Target, Thylakoid-associated protein from Nostocales (possibly one domain of it): MTEQELLEAMKLTIIARDWQGYLSFRRQLIALDPKFQSKMRAFYEELSDADLIAYADYFGFDQKLPNHIKEYLKIKEKAKQEERERLAQERTSAWETTIQSSKPILRKPSKD
Starting antibody, heavy chain (HC) and light chain (LC), each numbered sequentially: VH: QVQLVQSGAELKKPGASVKLSCKASGYTLTIFYYSWVKQATGQGLEWIGEIILGDGKAYYNEKFKGRATLTADKSTSTAYMELRSLRSEDSAVYFCARALLGSPPLIWGTGTTVTVSS VL: DIQMTQSPSSLSASVGDRVTITCKASDHIDNYLAWYQQKPGQAPRLLISGAKFLITGVPSRFSGSGTGKDYTLTISSLQPEDFATYYCQQKYSRPRTFGGGTKVEIK

Co-folded model of the target and the binder:
């Protein structure tokens, strides 16, 4: 695939919320252009705010994100920290007796 | 905006064949796939199969294997589904949908109604 | 083949109600699950990809959850425009399979 085709595929995976597909195409793009990471700002500027928010919610902070998206992440992280601090003050033995039922699951690329 | 334009309604007799088309506007990627979905009146959605544009490789629901043929034309961005040996139970709306490999389809056609009656 | 069992098959609810629809896969599908909305006479509309990720333009009252075999679509505050039939679909393996659908009727 060409660089332009991979860029378009990356956009389409974000729109579809297919994060494993995004990572697969991004790896292919970096293999074609090892300097692409320095171009991420230009890539972000082509996405809608709704898609960028979804992207940022999944992948987290990146210095190259537009300023309003970075501000969104800061506000969200502050709210999470305040909730964690509140729950820690309400700490009880009940959560220590709960068997953790899940672990992070690494998803494979699509079977296509 | 990309749209999928499906061919017009079809009236067929039992035993005939029908070939439906689904044309995408806009650019084309070899890693697009087209999915075909059947919906009989008042019924749910049933996956018929899918075809990958770049290599033309098709995958079928076993229920339709042997009667359905999926093809695609990269130069016209058009996917085709041929259904042979039509029966009355093949009367349905047939949707096409396009997606990137690994992704669910965001873009759907409006469907083609096929009526099979004696 | 992976069968998708969707429940309930239909429900009636009032505007403002919380609505929950479930899909159970016959085998693990690793969050390769999509939710669709279909209104009468229309094509399906993708609402949620990857079990829980909302597509752009879908109202935030829609959410998805679940893992393994068990998945849920939730509408936190039902609106009149949410009258539709909802389908899950697994894309973990071929053949791709849909749930039987859930018809949501507004009282």
């Amino acid at each position: 695939m060409t660089e332009q085709e991979l860029l378009e595929a990356m956009k389409l995976t974000i729109i579809a919320r297919d994060w494993q597909g995004y990572l697969s195409f991004r790896r292919q793009l970096i293999a074609l252009d090892p300097k692409f990471q320095s171009k991420m700002r230009a890539f972000y500027e082509e996405l809608s705010d709704a898609d960028l928010i979804a992207y940022a919610d999944y992948f987290g902070f990146d210095q190259k994100l537009p300023n309003h998206i970075k501000e969104y992440l800061k506000i969200k992280e502050k709210a999470k920290q305040e909730e964690r601090e509140r729950l820690a003050q309400e700490r009880t033995s009940a959560w220590e007796t709960t068997i953790q039922s899940s672990k992070p699951i690494l998803r494979k690329p699509s079977k296509d | 905006q990309v749209q999928l334009v499906q061919s017009g309604a079809e009236l067929k007799k039992p035993g005939a064949s029908v070939k439906l088309s689904c044309k995408a506007s806009g650019y084309t990627l070899t890693i697009f796939y087209y999915s075909w979905v059947k919906q009989a009146t008042g019924q749910g959605l049933e996956w018929i199969g899918e075809i990958i544009l770049g290599d033309g490789k098709a995958y079928y629901n076993e229920k339709f294997k042997g009667r359905a043929t999926l093809t695609a034309d990269k130069s016209t961005s058009t996917a085709y589904m041929e259904l042979r040996s039509l029966r009355s139970e093949d009367s349905a709306v047939y949707f096409c949908a396009r997606a990137l490999l690994g992704s669910p389809p965001l873009i759907w056609g409006t469907g083609t109604t096929v009526t099979v009656s004696s | 083949d992976i069968q998708m069992t969707q429940s309930p098959s239909s429900l009636s609810a009032s505007v403002g109600d919380r609505v929950t629809i479930t899909c159970k896969a016959s085998d693990h599908i690793d969050n390769y699950l999509a939710w669709y909305q279909q209104k009468p006479g229309q094509a399906p509309r993708l609402l949620i990809s990857g079990a829980k990720f909302l597509i752009t333009g879908v109202p935030s009252r829609f959410s998805g959850s679940g893992t393994g075999k068990d998945y849920t679509l939730t509408i936190s505050s039902l609106q009149p425009e949410d009258f539709a039939t909802y389908y899950c679909q697994q894309k973990y393996s071929r053949p791709r399979t849909f749930g039987g659908g859930t018809k949501v009727e507004i009282k």

Everything here, structures and outcomes alike, is computed rather than measured: the verdicts are a model's predictions of binding, read from how it rates each interface.

Suppose someone swapped HC L106N and LC R94T into the starting design, which is the first working design. Would that be an upgrade for binding?

No, a predicted downgrade, so the working design stays. HC Leu106, in CDR-H3, rests against the target's Ile15 and Ala16. LC Arg94, in CDR-L3, has no lasting contact with the target. The model doesn't settle on a reliable placement for the variant, so its new contacts can't be read. Asparagine is polar, which probably suits the nonpolar pair Ile15 and Ala16 less well than leucine, though the two mutations aren't separated.

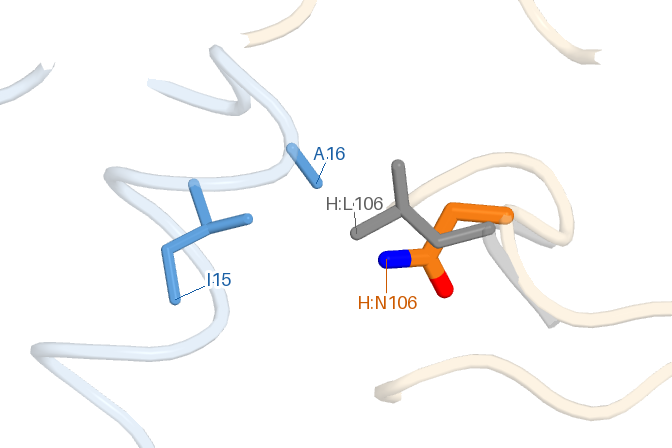
HC L106N laid onto the earlier design's pose, with the old side chain in gray, the new one in orange and the target's Ile15 and Ala16 in blue. Dashes in these pictures mark polar contacts in a single prediction; the text counts only contacts that most of the models share.

Is the HC L101D / LC L54P/T56L variant a stronger binder than the working design?

Yes, it is predicted to be stronger, and it becomes the working design. HC residue 101, in CDR-H3, only grazes the target's Asp18 before and after. In CDR-L2, LC Pro54 keeps the backbone hydrogen bond to Arg17 that Leu54 made. LC Leu56 still packs against Ala50 but gives up the hydrogen bonds Thr56 made to Arg17 and Asp51. Elsewhere, HC Leu29 now also touches Glu8. These mixed changes don't clearly explain the gain, and no single mutation can claim it.

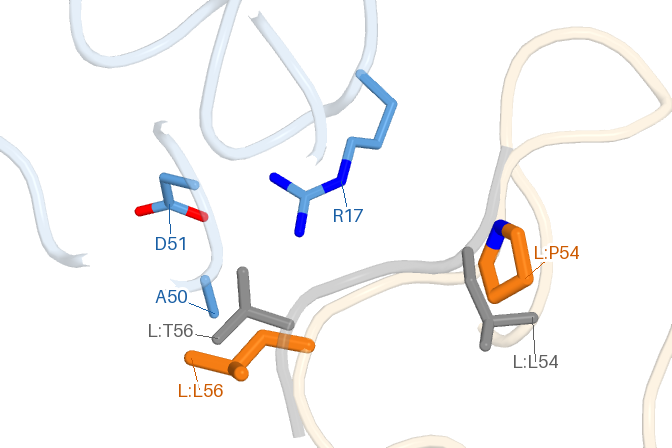
LC T56L and L54P, with the target's Arg17, Ala50 and Asp51.

Would HC L106M / LC F53W disrupt binding to the target?

Yes, binding is predicted to weaken, and the working design is kept. HC Met106 still sits on the target's Ile15 and Ala16, as Leu106 does. In CDR-L2, LC Phe53 lies against Arg17, Trp19 and Tyr58; the larger Trp53 keeps all three and adds Asp57. LC Ser49 also picks up contact with Arg17. Nothing in these contacts explains the loss: more contact doesn't bring a better prediction here.

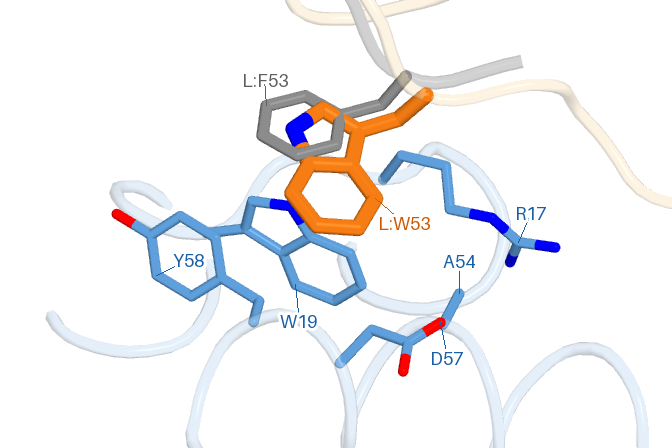
LC F53W, with the target's Arg17, Trp19, Ala54, Asp57 and Tyr58.

Assume HC Y27K/L100I/L106G were introduced. Is binding to the target predicted to drop?

Yes, it's predicted to drop by a large margin, so the variant is set aside. In the working design, HC Tyr27 of CDR-H1 packs against the target's Glu8 and Leu12, HC Leu100 of CDR-H3 against Ala9 and Leu12, and HC Leu106 against Ile15 and Ala16. The variant has no trustworthy modelled pose. Glycine has no side chain to fill Leu106's place, which may be part of the trouble, but the three mutations can't be told apart.

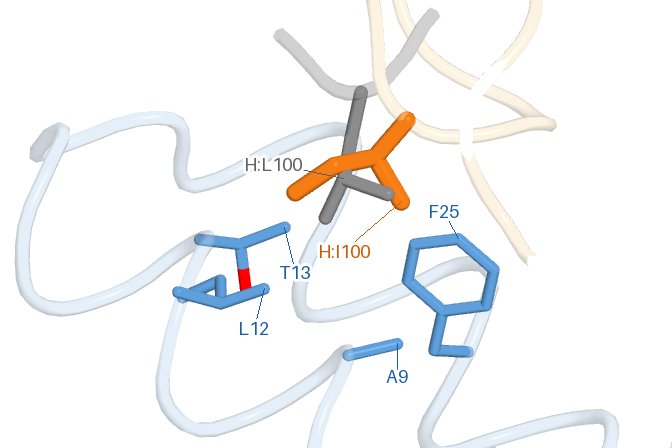
HC L100I, with the target's Ala9, Leu12, Thr13 and Phe25.

Is the HC I31L/I52L variant going to bind the target worse?

No, far better by prediction, and it becomes the working design. HC Ile31, in CDR-H1, touches the target's Met1 and Phe25; Leu31 keeps Met1 and trades Phe25 for Glu5. HC residue 52, in CDR-H2, has no lasting contact either way. Around them, HC Thr30 gains a hydrogen bond to Glu5, while LC Ser49, a framework residue, gains one to the backbone of Arg17 and packs on that residue too. These added polar contacts may account for the gain, though the mutations arrive together.

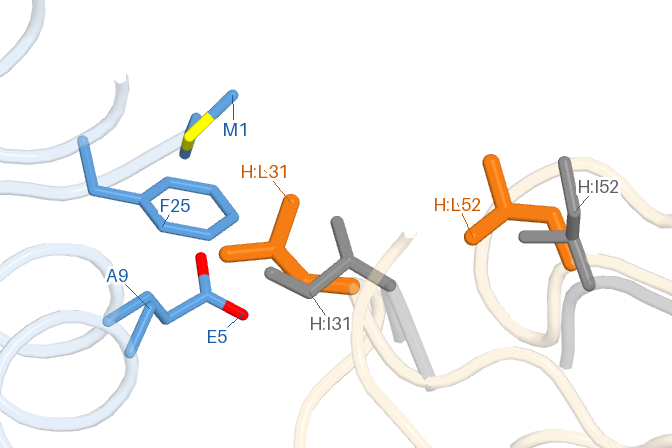
HC I31L and I52L, with the target's Met1, Glu5, Ala9 and Phe25.

Does HC D101S / LC K91V reduce the binder's affinity for the target?

Yes, the model expects a large reduction, and the working design stands. HC Asp101 only brushes the target's Asp18, and LC Lys91, in CDR-L3, makes no lasting contact. The variant's own pose is too uncertain to read. With so little contact at either position beforehand, the interface offers no explanation for so large a loss.

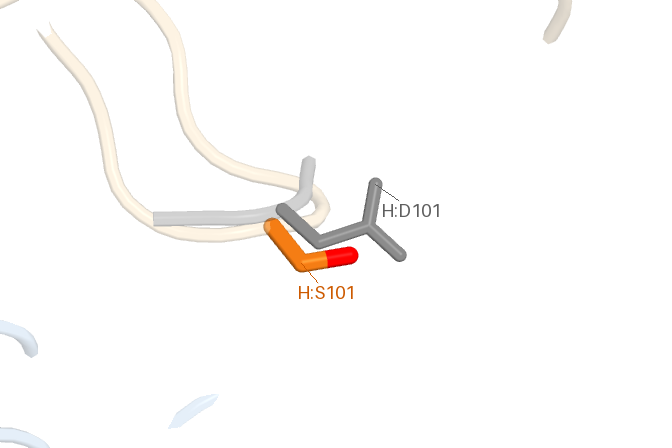
HC D101S laid onto the earlier design's pose, where no target residue is close enough to be drawn.

Suppose someone swapped in LC S49D/I55L. Would that be an upgrade for binding?

No, a large predicted downgrade; the working design is unchanged. LC Ser49 hydrogen-bonds to the backbone of the target's Ala16 and Arg17 and packs on Arg17. LC Ile55, in CDR-L2, lies against the same two residues. The variant yields no dependable placement. Aspartate is larger than serine and charged, so it may not fit Ser49's place, but I55L could share the blame.

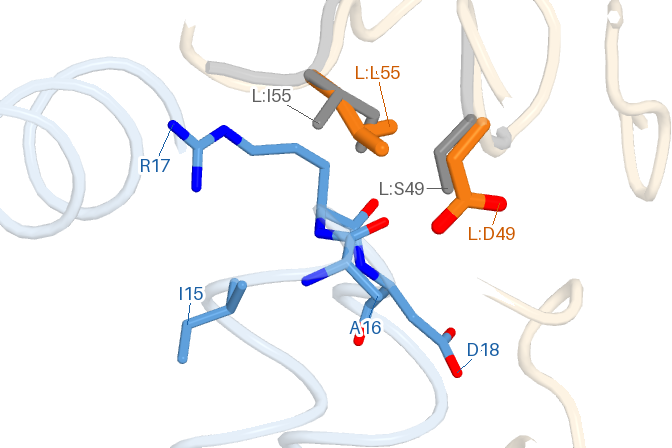
LC S49D and I55L laid onto the earlier design's pose, with the target's Ile15, Ala16, Arg17 and Asp18.

Is the HC L106R / LC I55L variant a stronger binder than the working design?

No, it is predicted to be far weaker, and it isn't carried forward. HC Leu106 sits on the target's Ile15 and Ala16, and LC Ile55 on Ala16 and Arg17. Once again the modelled variant can't be placed with confidence. Arginine brings a positive charge to a spot where leucine meets nonpolar side chains, a likely handicap, although I55L is present too.

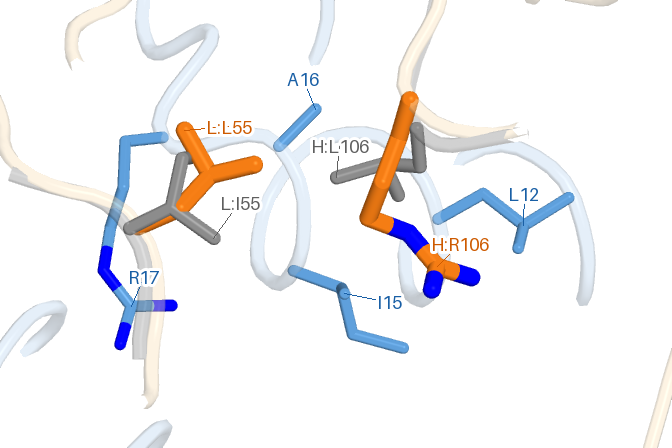
HC L106R and LC I55L laid onto the earlier design's pose, with the target's Leu12, Ile15, Ala16 and Arg17.

Would HC L29Y/L100V / LC F53V disrupt binding to the target?

Yes, binding is predicted to be badly disrupted, and the working design remains. HC Leu29, in CDR-H1, packs on the target's Glu5 and Glu8; HC Leu100 on Ala9, Leu12 and Phe25; LC Phe53 on Arg17, Trp19 and Tyr58. The new contacts are unknown, because the pose is unreliable. Valine is smaller than phenylalanine and lacks its ring, so it probably covers Trp19 and Tyr58 less well. The other two mutations may matter as much.

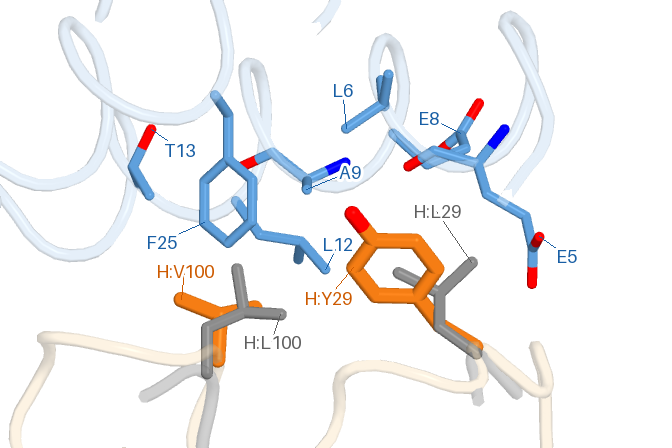
HC L100V and L29Y laid onto the earlier design's pose, with the target's Glu5, Leu6, Glu8, Ala9, Leu12, Thr13 and Phe25.

Assume HC T30S / LC P54L/L56T were introduced. Is binding to the target predicted to drop?

No, it's predicted to stay about level, so the working design is kept. HC Ser30 holds the hydrogen bond to the target's Glu5 that Thr30 makes. LC Leu54 makes a backbone hydrogen bond to Arg17, a residue Pro54 now only grazes. LC Thr56 hydrogen-bonds to Arg17 and Asp51 and still packs on Ala50. Against that, LC Tyr32 loses Gln20, LC Ser49 loses its hydrogen bond to Arg17's backbone, and LC Ile55 loses Arg17. Gains and losses seem to offset each other.

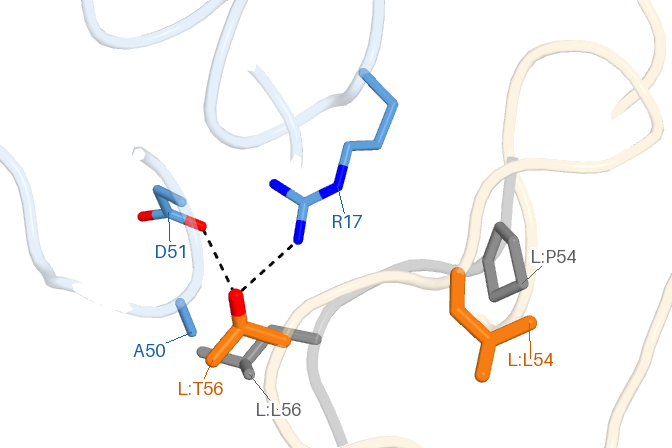
LC L56T and P54L, with the target's Arg17, Ala50 and Asp51.

Is the LC S49G/F53Y/I55F variant going to bind the target worse?

Yes, far worse by prediction, and it is dropped. LC Gly49 only skims the target's Ala16 and Arg17, where Ser49 hydrogen-bonds to both backbones. LC Tyr53 keeps Phe53's contacts with Arg17, Trp19 and Tyr58 and adds Ala54 and Asp57. LC Phe55 leaves Ala16 and Arg17 for Ile15, while LC Pro54 gains a backbone hydrogen bond to Arg17. Glycine has no side chain to replace serine's hydrogen bonds, a plausible contributor to the loss, but not an isolated one.

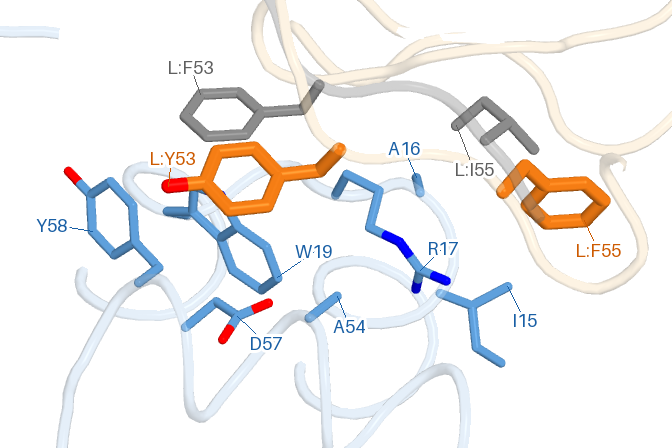
LC F53Y and I55F, with the target's Ile15, Ala16, Arg17, Trp19, Ala54, Asp57 and Tyr58.

Does HC L31I/G102H/L106A reduce the binder's affinity for the target?

Yes, a large reduction is predicted, and the working design holds. HC Ile31 keeps the target's Met1 but loses Glu5. HC residue 102, in CDR-H3, merely grazes Asp18 as glycine or histidine. HC Ala106 has no lasting contact, whereas Leu106 packs on Ile15 and Ala16. Alanine is probably too small to reach what leucine covers, though the return to Ile31 may also contribute.

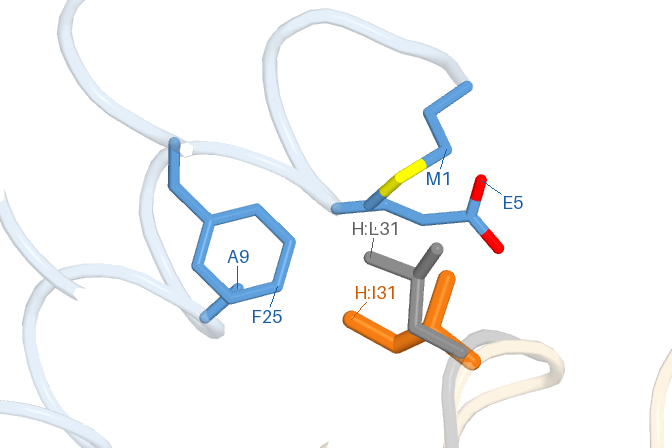
HC L31I, with the target's Met1, Glu5, Ala9 and Phe25.

Suppose someone swapped in HC L100K/S103P / LC S49G. Would that be an upgrade for binding?

No, a large predicted downgrade, leaving the working design in place. HC Leu100 packs on the target's Ala9, Leu12 and Phe25. HC Ser103, also in CDR-H3, hydrogen-bonds to Asp18, and LC Ser49 to the backbones of Ala16 and Arg17. The variant's pose is not one to trust. Lysine's charge likely sits poorly among the nonpolar residues around Leu100, but all three positions change at once.

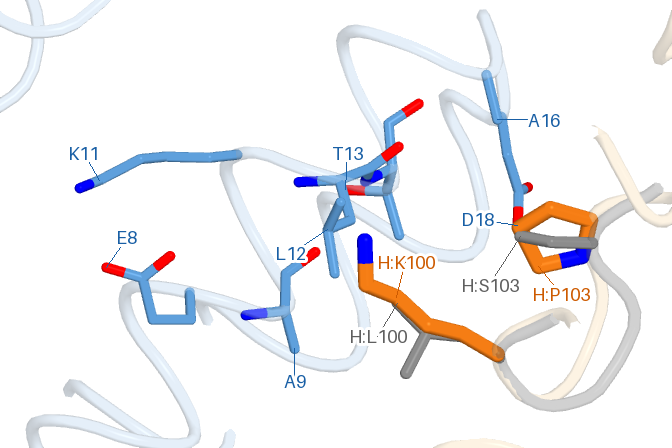
HC L100K and S103P laid onto the earlier design's pose, with the target's Glu8, Ala9, Lys11, Leu12, Thr13, Ala16 and Asp18.

Is the HC L29I/L31N/S103N variant a stronger binder than the working design?

No, it is predicted to be far weaker, and the working design stays. HC Leu29 packs on the target's Glu5 and Glu8, HC Leu31 on Met1 and Glu5, and HC Ser103 both packs on and hydrogen-bonds to Asp18. What replaces these contacts is unclear, since the model is unsure of the pose. Polar asparagine is probably a poorer partner for Met1 than leucine, but the loss can't be assigned to one position.

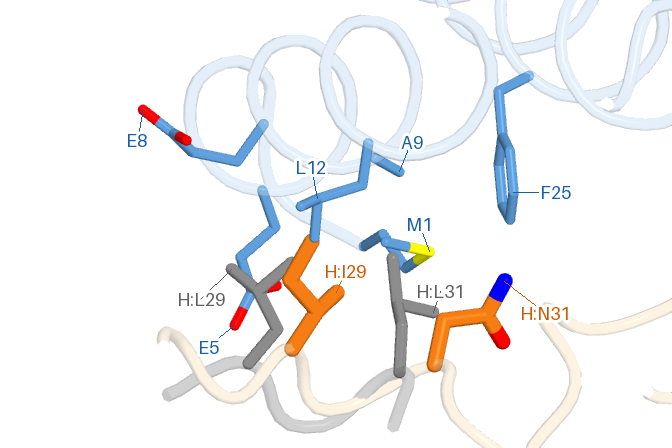
HC L29I and L31N, with the target's Met1, Glu5, Glu8, Ala9, Leu12 and Phe25.

Would HC D101S/S103G disrupt binding to the target?

Yes, a severe disruption is predicted, so nothing changes in the working design. HC Asp101 barely meets the target's Asp18, while HC Ser103 hydrogen-bonds to it. The variant gives no firm pose. Glycine lacks the side chain to replace Ser103's, which may explain part of the loss; D101S accompanies it, so the split is unknown.

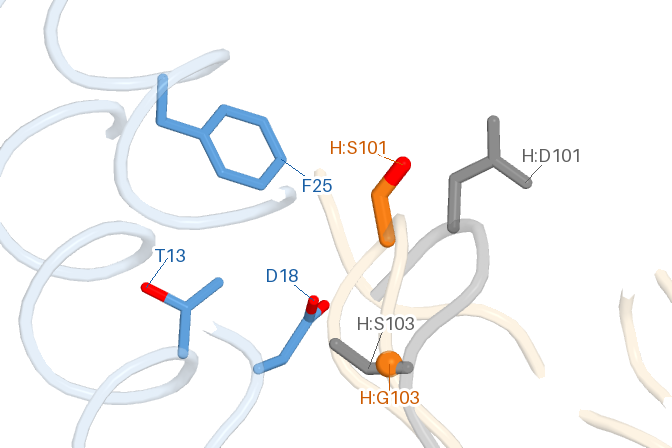
HC S103G and D101S laid onto the earlier design's pose, with the target's Thr13, Asp18 and Phe25.

Assume HC Y27K/P105Y / LC K52R were introduced. Is binding to the target predicted to drop?

No, it's predicted to rise, and this variant becomes the working design. HC Tyr27 has only a faint contact with the target's Leu12; Lys27 packs on Glu8 and forms a salt bridge with it. HC residue 105, in CDR-H3, has no lasting contact before or after, and LC Arg52, in CDR-L2, just grazes Tyr58. HC Thr30 now packs on Glu5, while HC Leu106 loses Ala16. The pairing of opposite charges at Lys27 and Glu8 is a likely contributor, though not a proven one.

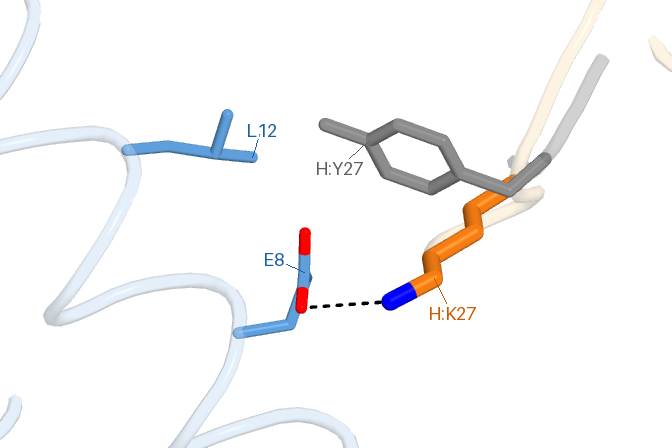
HC Y27K, with the target's Glu8 and Leu12.

Which design is best overall? This last one, predicted to bind far better than the starting antibody. It carries HC Y27K/I31L/I52L/L101D/P105Y and LC K52R/L54P/T56L.

Final design, HC and LC: VH: QVQLVQSGAELKKPGASVKLSCKASGKTLTLFYYSWVKQATGQGLEWIGEILLGDGKAYYNEKFKGRATLTADKSTSTAYMELRSLRSEDSAVYFCARALDGSPYLIWGTGTTVTVSS VL: DIQMTQSPSSLSASVGDRVTITCKASDHIDNYLAWYQQKPGQAPRLLISGARFPILGVPSRFSGSGTGKDYTLTISSLQPEDFATYYCQQKYSRPRTFGGGTKVEIK

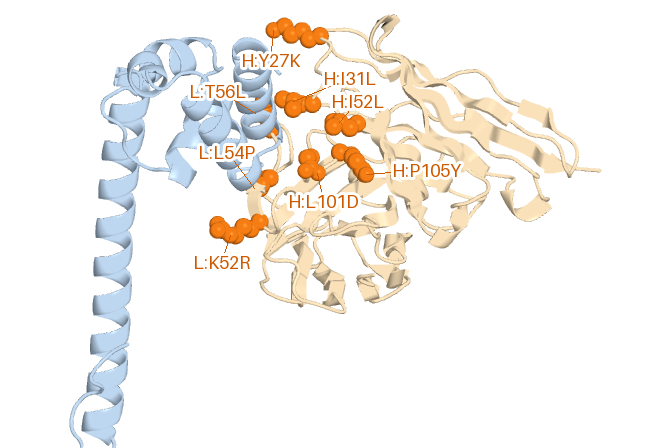
The whole final complex, with the target in pale blue, the binder in pale orange and the side chains that differ from the start as orange spheres.

So what does this target want from a binder? Every variant combines mutations, so these lessons describe what the predictions favor, not proven single effects.

They favor nonpolar side chains on the heavy chain where the target is largely nonpolar: Leu100 against Ala9, Leu12 and Phe25, and Leu106 against Ile15. Every replacement tried at either position belongs to a losing variant, including similar ones such as isoleucine at 100 and methionine at 106. Leu29 and Leu31 also look worth keeping. Near Glu8, a positive charge at HC 27 looks useful, although Y27K also appears in a losing combination. At HC 30, a small side chain with a hydroxyl serves Glu5, and serine and threonine look interchangeable.

Around Arg17, the predictions favor small, hydrogen-bonding Ser49 on the light chain, with Phe53 and Ile55 beside it. Larger aromatics at 53 add contacts without a predicted gain. LC 54 and 56 seem more tolerant. HC Ser103 suits Asp18, and HC Asp101 is best left alone, for reasons its contacts don't show.

What to avoid, then, is charge or lost bulk at HC 100 and 106, loss of the serine at HC 103 or LC 49, and the assumption that a variant with more contacts will also be predicted to bind better.